The starting design is an 84-residue minibinder directed at a gamma-glutamylcyclotransferase family protein from Bacillaceae.

Target sequence: MNHHLVFVYGTLRKGEKYSYYLNKAECLDENCTIEGQLYDTGWGYPALVCESSEIPVKGELYRVTAEQLIELDKLEDYEENGTNNLYERITAKVETENGPQEAIVYVMISIKDHFKRIEGNDWMLRGN

Starting design: MTPLERVLAVARRLVERYRDEFSEEEVREMLATLERLERISREREFSRTDRRNLRAVLVQLGGHPEEGYNPARAFADIFGFGAV

Here is the predicted structure of the unmutated complex.
């Protein structure tokens, strides 16, 4: 009965359009960060890319059950060993109030030309 | 017209409008996929595979809108995609 830690940085964050998917999950930290670069895809959701940046990506950390993780995989249309995943699932280091934690994160391996860099690395500031 | 029907119709128009950005094979494959999905949409609800096939075409089309309407954005709204 393992629980998993999932770092969210966009539409799953509190107040965002898909936050209700995490209503029954325990939020462990509302103000944690991960190294990366955040882009606005122009499709209504962001892309996190694993590249260094001067400012870390802001997000939230949740504890989910294995069943909840399966549901997140379905929402992201992620299949283990899939060849057409838009988001890949990785484990990465998240800096939290209580020190570093490893967490599952959905990332994109590459970006497209129309993606716009979110300079502040915070989805909530995407219009600034 | 349903939101899904609009996504499919706009995607087909965008493939034709922007075909110079793709190889002939890519255009052929995108149009064949859209034709198949249009038939499916008239017969049953989209399966997970159908959604994935549509998403692949929409992602390949990139950021091209039709008069402020972007079918990839609409797709995400219909199916809840991009929950990150």
């Amino acid at each position: 009965m393992n629980h998993h830690l999932v770092f969210v940085y966009g539409t799953l964050r509190k107040g965002e359009k898909y936050s209700y998917y995490l209503n029954k999950a325990e939020c462990l930290d509302e103000n944690c960060t991960i190294e990366g670069q955040l882009y606005d895809t122009g499709w209504g959701y962001p892309a996190l890319v694993c590249e260094s940046s001067e400012i870390p990506v802001k997000g939230e950390l949740y504890r989910v059950t294995a069943e909840q993780l399966i549901e997140l995989d379905k929402l992201e249309d992620y299949e283990e060993n899939g060849t057409n995943n838009l988001y890949e699932r990785i484990t990465a280091k998240v800096e939290t109030e209580n020190g570093p934690q490893e967490a599952i994160v959905y990332v994109m391996i590459s970006i497209k030309d129309h993606f716009k860099r979110i300079e502040g690395n915070d989805w909530m500031l995407r219009g600034n | 017209m349903t939101p899904l029907e609009r996504v499919l119709a706009v995607a087909r128009r965008l493939v034709e409008r922007y075909r110079d950005e793709f190889s002939e094979e890519e255009v052929r494959e995108m149009l064949a996929t859209l034709e198949r999905l249009e038939r499916i949409s008239r017969e049953r609800e989209f399966s997970r595979t159908d959604r994935r096939n549509l998403r692949a075409v929409l992602v390949q089309l990139g950021g091209h809108p039709e008069e402020g309407y972007n079918p990839a954005r609409a797709f995400a709204d219909i199916f809840g995609f991009g929950a990150v």

All structures here are computed, and each change in binding reflects how a structure prediction model rates the variant's interface, not a measurement.

Binder helix 3 presents Arg48, Arg52 and Arg55 to an acidic target loop bearing Asp77 and Glu79. The binder's Val59, Ala72 and Arg73 gather around target Trp43, and its own Asp77, on helix 4, pairs with target Lys17. The binder ends in a loop whose last residue, Val84, hydrogen-bonds backbone to backbone with target Tyr9 and Gly10. This design is the first running best.

## Design 1

R55Y, V59W and G80F together score below the starting design. Binder Trp59 reaches target Ile111 and Phe115, and Phe80 rests on target Tyr18. Tyr55, however, trades the arginine's salt bridge with target Asp77 for packing on Leu86, and binder Arg52 loses target Glu79. The lost charge pairing may outweigh the added packing.

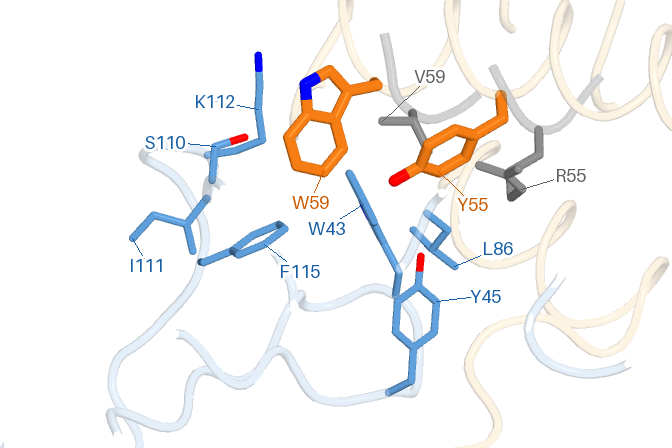
V59W and R55Y are shown with old side chains in gray, new ones in orange, and target residues, including Trp43, Leu86 and Phe115, in blue. Here and below, any dashes link polar atoms that lie close in one sampled model; a bond that most other predictions lack is treated as absent in the text.

## Design 2

With R73A, F81R and A83P, the design is predicted to bind much worse. Binder Arg81 leaves the phenylalanine's site by target Tyr45, Leu86 and Tyr87 for Lys74 and Leu75, while binder Pro83 shifts onto target Tyr45 and Tyr87. Ala73 lacks the hydrogen bond to target Gly42. A charge at a largely nonpolar site may be what rearranges the terminal loop.

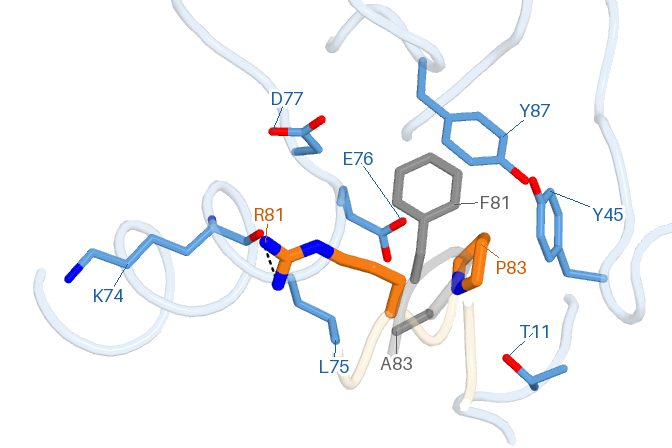
A83P and F81R appear with target Thr11, Tyr45, Lys74, Leu75 and Tyr87.

## Design 3

The predicted effect of R73Q, F81Y and A83E is strongly negative. The binder cannot be placed reliably, so its new contacts are unknown. Binder Ala83 normally lies among target Leu12, Tyr18 and Leu75, where a carboxylate would plausibly be costly to bury, but the other substitutions may share the blame.

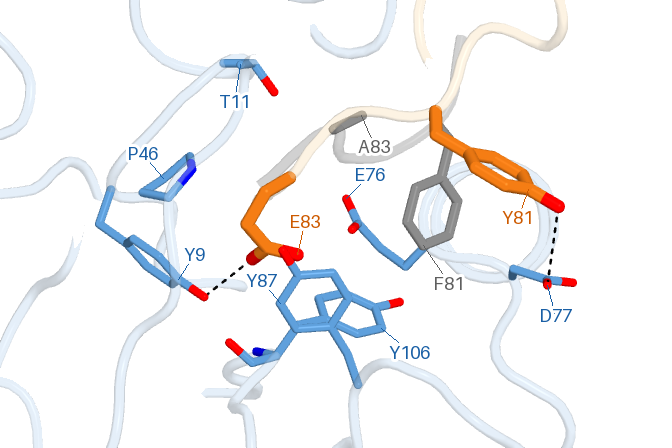
A83E and F81Y are drawn with target Tyr9, Thr11, Glu76 and Tyr87.

## Design 4

D77P alone is predicted to be very harmful. It removes the binder's salt bridge to target Lys17, and no dependable binding arrangement emerges. Proline also lacks the amide hydrogen that a helix uses, so the cause could be distortion of helix 4, the lost charge, or both.

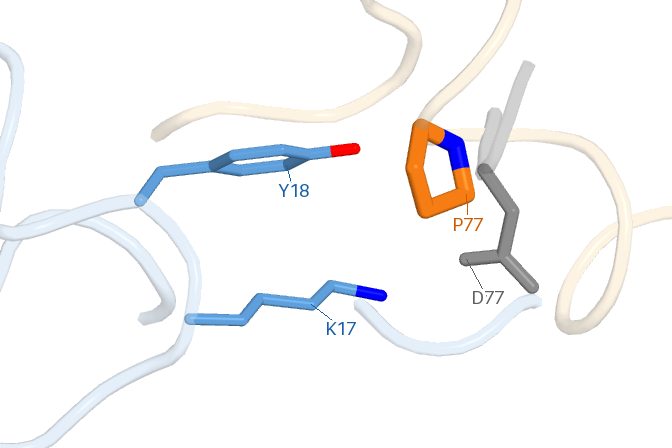
D77P is shown with target Lys17 and Tyr18.

## Design 5

V59W, G80E and A83P score above the starting design and are carried forward as the running best. Binder Trp59 keeps the valine's contacts with target Trp43 and Lys112 and adds Leu86, Phe115 and a backbone hydrogen bond to Lys112. Where glycine only grazes the surface, binder Glu80 lies against target Tyr18 and hydrogen-bonds to Tyr20 and Tyr21. Pro83 stays in the alanine's site.

These gains appear to outweigh several lost polar contacts, including the salt bridge from binder Arg52 to target Glu79. V59W and A83P also occur in lower-scoring designs, so context matters and no single substitution can be credited.

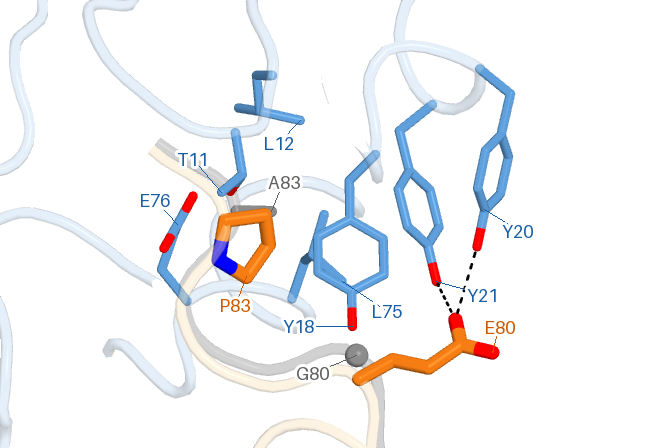
A83P and G80E appear among target Leu12, Tyr18, Tyr20, Tyr21 and Leu75.

## Design 6

Combining R55L, R73F and G82T gives a design that scores far below the running best. Its placement on the target is uncertain. Leucine cannot reproduce the salt bridge from binder Arg55 to target Asp77, and threonine may restrict the terminal loop where glycine allows it to bend. The part played by Phe73, at a position facing target Trp43, is unresolved.

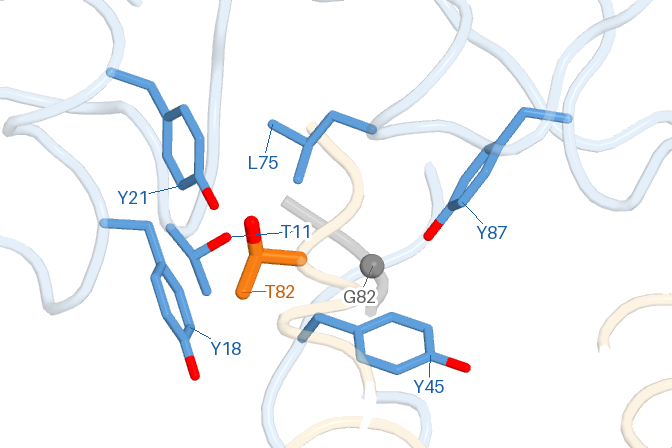
G82T is drawn with target Thr11, Tyr18, Tyr45 and Tyr87.

## Design 7

The L58Y variant is predicted to bind much worse. Leucine and tyrosine alike make only glancing contact with target Trp43, and the contacts do not explain the result. One possibility is that the larger ring disturbs the packing of helix 3 within the binder.

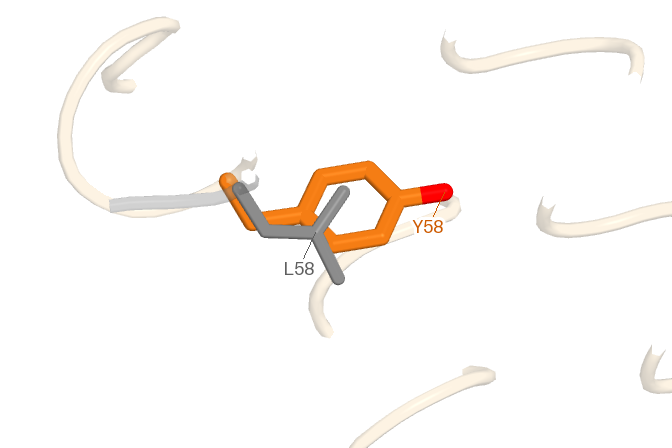
L58Y is shown with no target residue near enough to draw.

## Design 8

R73I, E80L and F81M have a large negative predicted effect. Binder Ile73 still meets target Trp43. Leu80 lies against target Tyr18 and Tyr21 but cannot form the glutamate's hydrogen bonds, and Met81 retains target Asp77 while losing Tyr45 and Leu86. Binder Gly63 also loses its hydrogen bond to target His114. Poorer engagement of the target's tyrosines is a plausible contributor.

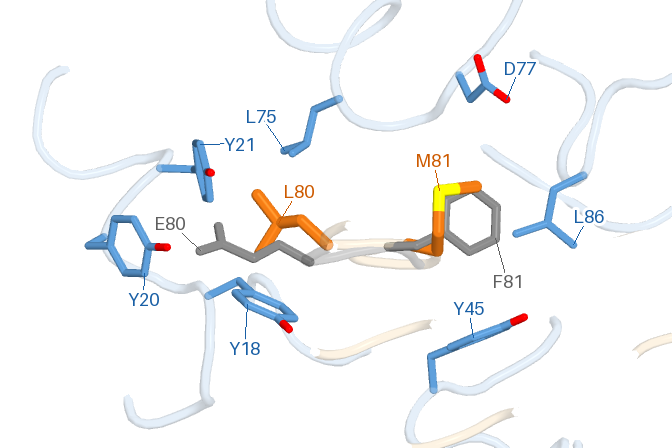
E80L and F81M appear with target Tyr18, Tyr20, Tyr21, Tyr45 and Asp77.

## Design 9

On its own, G82I scores far below the running best. No trustworthy complex is obtained. Binder Gly82 sits close to target Thr11, Tyr45, Glu76 and Tyr87, which suggests that a side chain branching next to the backbone either lacks room or prevents the loop from taking its bound shape.

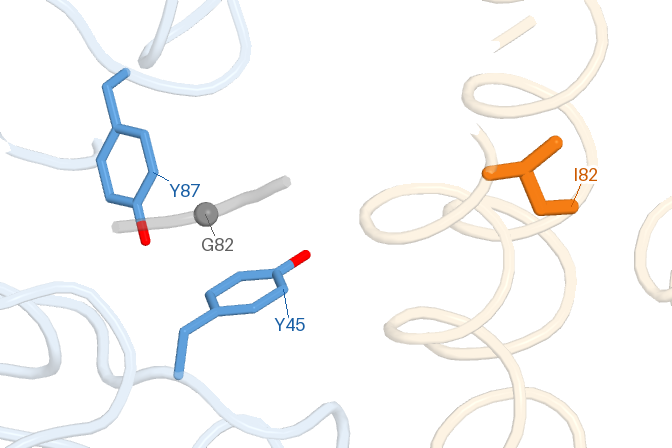
G82I is overlaid on the earlier design's pose beside target Tyr45 and Tyr87.

## Design 10

Together, R55S, W59D and G63S are predicted to be very harmful. Binder Asp59 forms a salt bridge with target Lys112 but gives up the tryptophan's packing against Trp43, Leu86 and Phe115. Ser55 makes no lasting contact, and Ser63 loses the backbone hydrogen bond to target His114. An added ion pair seems a poor replacement for broad aromatic contact and the arginine's reach.

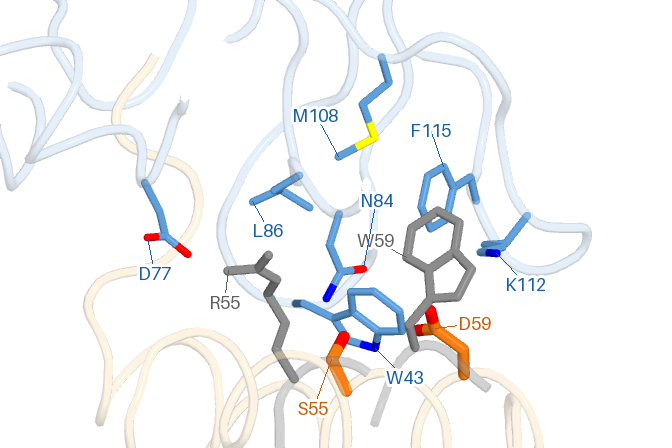
W59D and R55S are shown with target Trp43, Asp77, Leu86, Lys112 and Phe115.

## Design 11

A design carrying R52N, D77Y, E80I and P83S is predicted to bind far worse. It has no well-defined position on the target. The substitutions remove the charges that pair binder Arg52 with target Asp77 and binder Asp77 with target Lys17, along with the carboxylate that bonds to target Tyr20 and Tyr21. Serine also brings a polar group to a nonpolar site, and any of these changes could contribute.

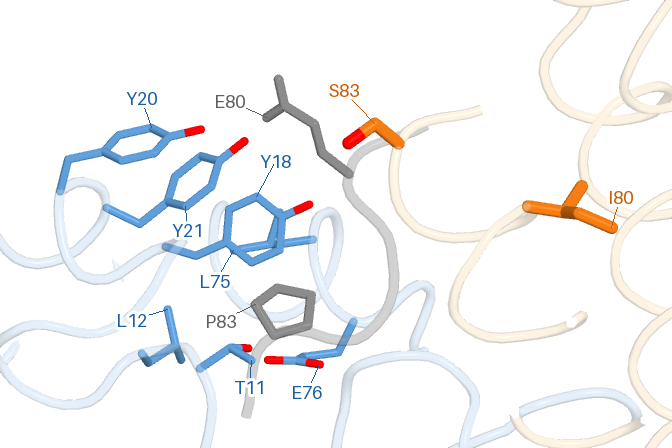
P83S and E80I are superimposed on the earlier design's pose near target Leu12, Tyr18, Tyr20 and Tyr21.

## Design 12

R73P, A76I and F81L score well below the running best. Binder Pro73 keeps contact with target Trp43, and Ile76 touches both Trp43 and Tyr45 of the target. Leu81, though, only brushes target Tyr45, Lys74 and Leu75, and binder Glu80 loses its bond to target Tyr20. A loosened terminal loop and proline strain in helix 4 are both possible causes.

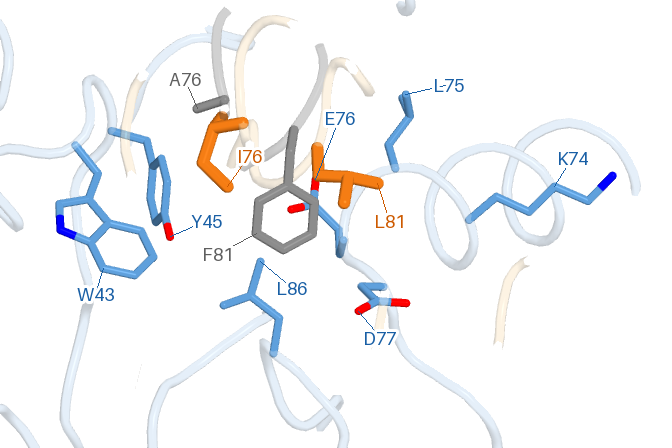
F81L and A76I appear with target Trp43, Tyr45, Lys74 and Leu75.

## Design 13

For R48K, R73E, E80R and V84I, the predicted effect is sharply negative. Binder Ile84 reaches target Val8, Leu12 and Tyr106, but neighbouring Pro83 loses target Leu12, Tyr18 and Leu75. Arg80 lacks the hydrogen bonds to target Tyr20 and Tyr21, Lys48 pairs with target Glu79 but not Asp77, and Glu73 remains against target Trp43. The larger terminal residue may gain its contacts by pulling the loop out of place.

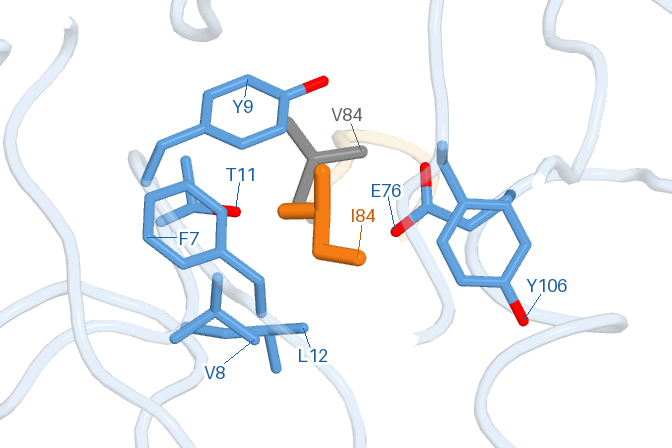
V84I is drawn among target Val8, Tyr9, Leu12, Glu76 and Tyr106.

## Design 14

G82K is predicted to be harmful. Binder Lys82 adds packing against target Tyr18, Tyr21 and Leu75, so the contacts alone do not account for the decline. The penalty is smaller than for isoleucine, consistent with a position that prefers glycine's backbone freedom and tolerates a flexible chain more readily than a branched one.

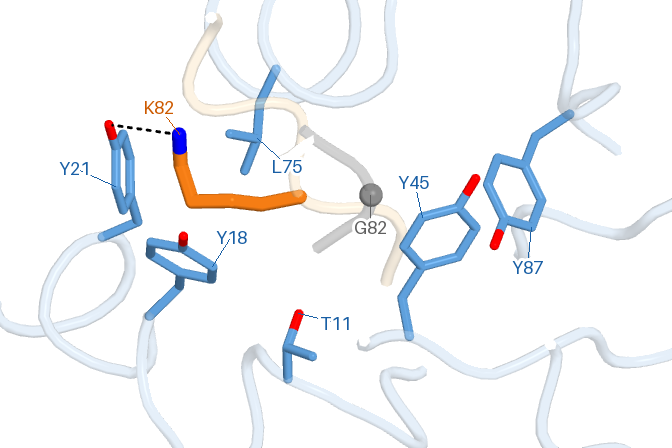
G82K is shown with target Tyr18, Tyr21 and Leu75.

## Design 15

With F81I, the design is predicted to bind better and becomes the running best. Binder Ile81 keeps target Tyr45 but drops the phenylalanine's contacts with target Asp77 and Leu86. Meanwhile, binder Arg48 gains packing on target Asp77, and Trp59 reaches target Met108. The compact, β-branched side chain may let the surrounding interface settle more closely. Leucine and methionine appear here only alongside other substitutions, so they cannot be compared directly.

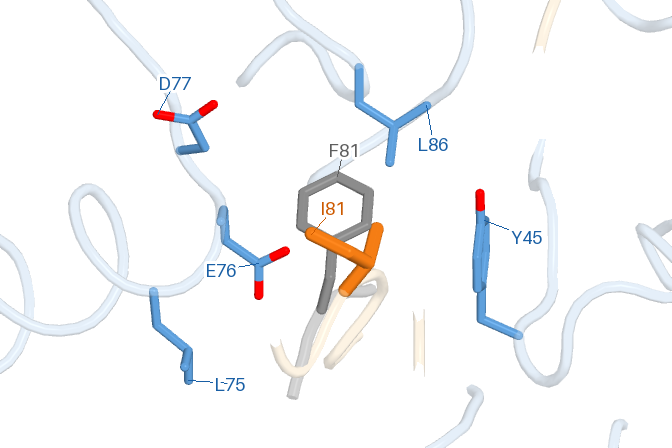
F81I appears with target Tyr45, Asp77 and Leu86.

## Design 16

F46L, A56E, P65Q and P83I are jointly predicted to be helpful, and all pass into the running best. Binder Glu56 packs against and hydrogen-bonds to target Asn84, where alanine has no stable contact. Ile83 occupies the site formed by target Leu12, Tyr18 and Leu75, gaining Tyr21 and giving up Glu76. Binder Gly62 recovers its hydrogen bond to target Trp43. As binder Leu46 and Gln65 have no persistent target partners, positions 56 and 83 are the likelier contributors, though neither is isolated.

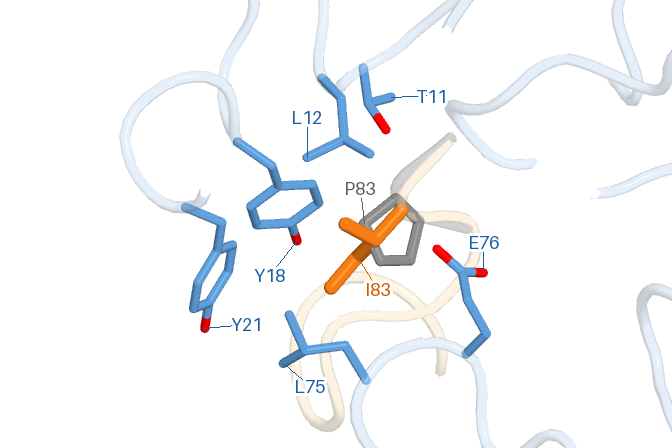
P83I is drawn among target Leu12, Tyr18, Tyr21 and Leu75.

## Design 17

The substitution N70V scores far below the running best. The binder's placement becomes unreliable, although its Asn70 only skims target Gly42 and Trp43. Asparagine often stabilizes turns and helix starts, so the loss may reflect a structural role just ahead of helix 4.

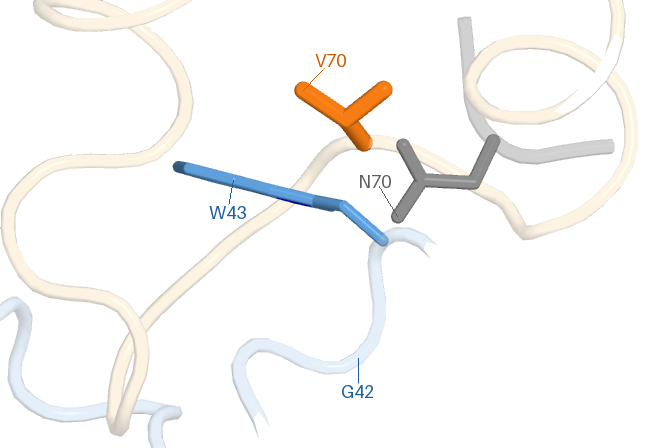
N70V is laid onto the earlier design's pose beside target Gly42 and Trp43.

## Design 18

R48N, G62H and N70V give a design predicted to bind much worse. Again, no reliable complex results. Asparagine cannot make the salt bridges from binder Arg48 to target Asp77 and Glu79, and histidine may disturb the loop where binder Gly62 bonds to target Trp43. Because N70V alone carries a large penalty, the cost of the others is unknown.

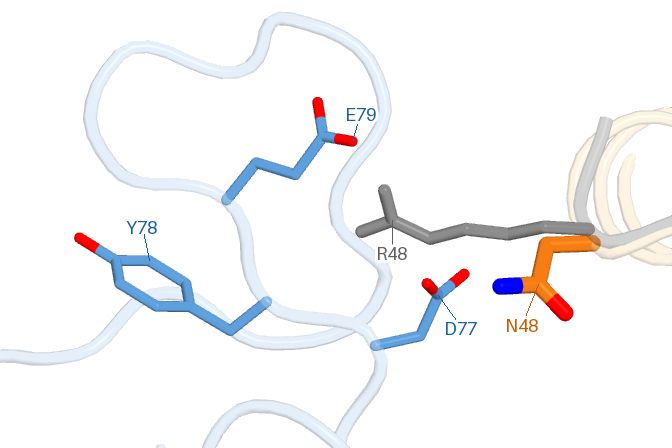
R48N is overlaid on the earlier design's pose near target Asp77, Tyr78 and Glu79.

## The overall best design

Design 16 is the overall best and is predicted to bind far better than the start, with a confidently modelled interface. It carries F46L, A56E, V59W, P65Q, G80E, F81I and A83I.

Final sequence: MTPLERVLAVARRLVERYRDEFSEEEVREMLATLERLERISRERELSRTDRRNLREVLWQLGGHQEEGYNPARAFADIFEIGIV

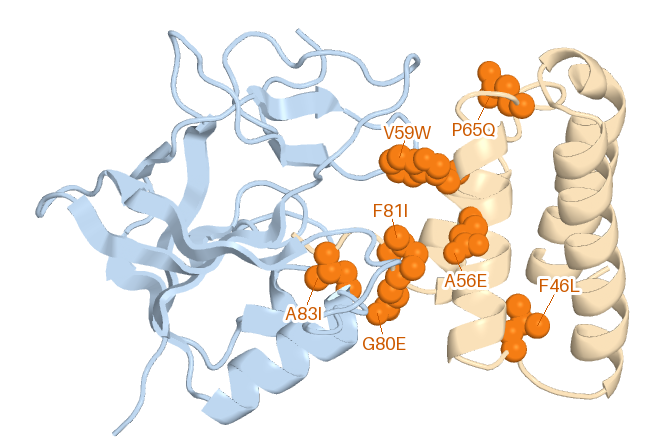
The whole final complex shows the target in pale blue and the binder in pale orange, with side chains that differ from the start as orange spheres.

## What the target wants from a binder

On helix 3, the predictions favor arginines at binder positions 48, 52 and 55, facing the target's acidic Asp77 and Glu79 loop. The best design adds Glu56 as a partner for target Asn84, and a large aromatic, Trp59, across target Trp43, Leu86, Met108 and Phe115. On helix 4, it keeps Arg73 against target Trp43 and Asp77 opposite target Lys17.

In the binder's terminal loop, the predictions favor a hydrogen-bonding glutamate at 80 for the target's tyrosines, isoleucine at 81 against target Tyr45, and glycine at 82. A nonpolar residue at 83 suits target Leu12, Tyr18 and Leu75, while Val84 pairs with the target backbone at Tyr9 and Gly10. Among the gains, only F81I is supported in isolation.

The predictions disfavor side chains at binder position 82, proline at 77, tyrosine at 58 and valine at 70, as well as combinations that strip away salt bridges or put charge at 59, 81 or 83. A residue that hardly touches the target is not necessarily free to change, and added contacts do not by themselves improve predicted binding.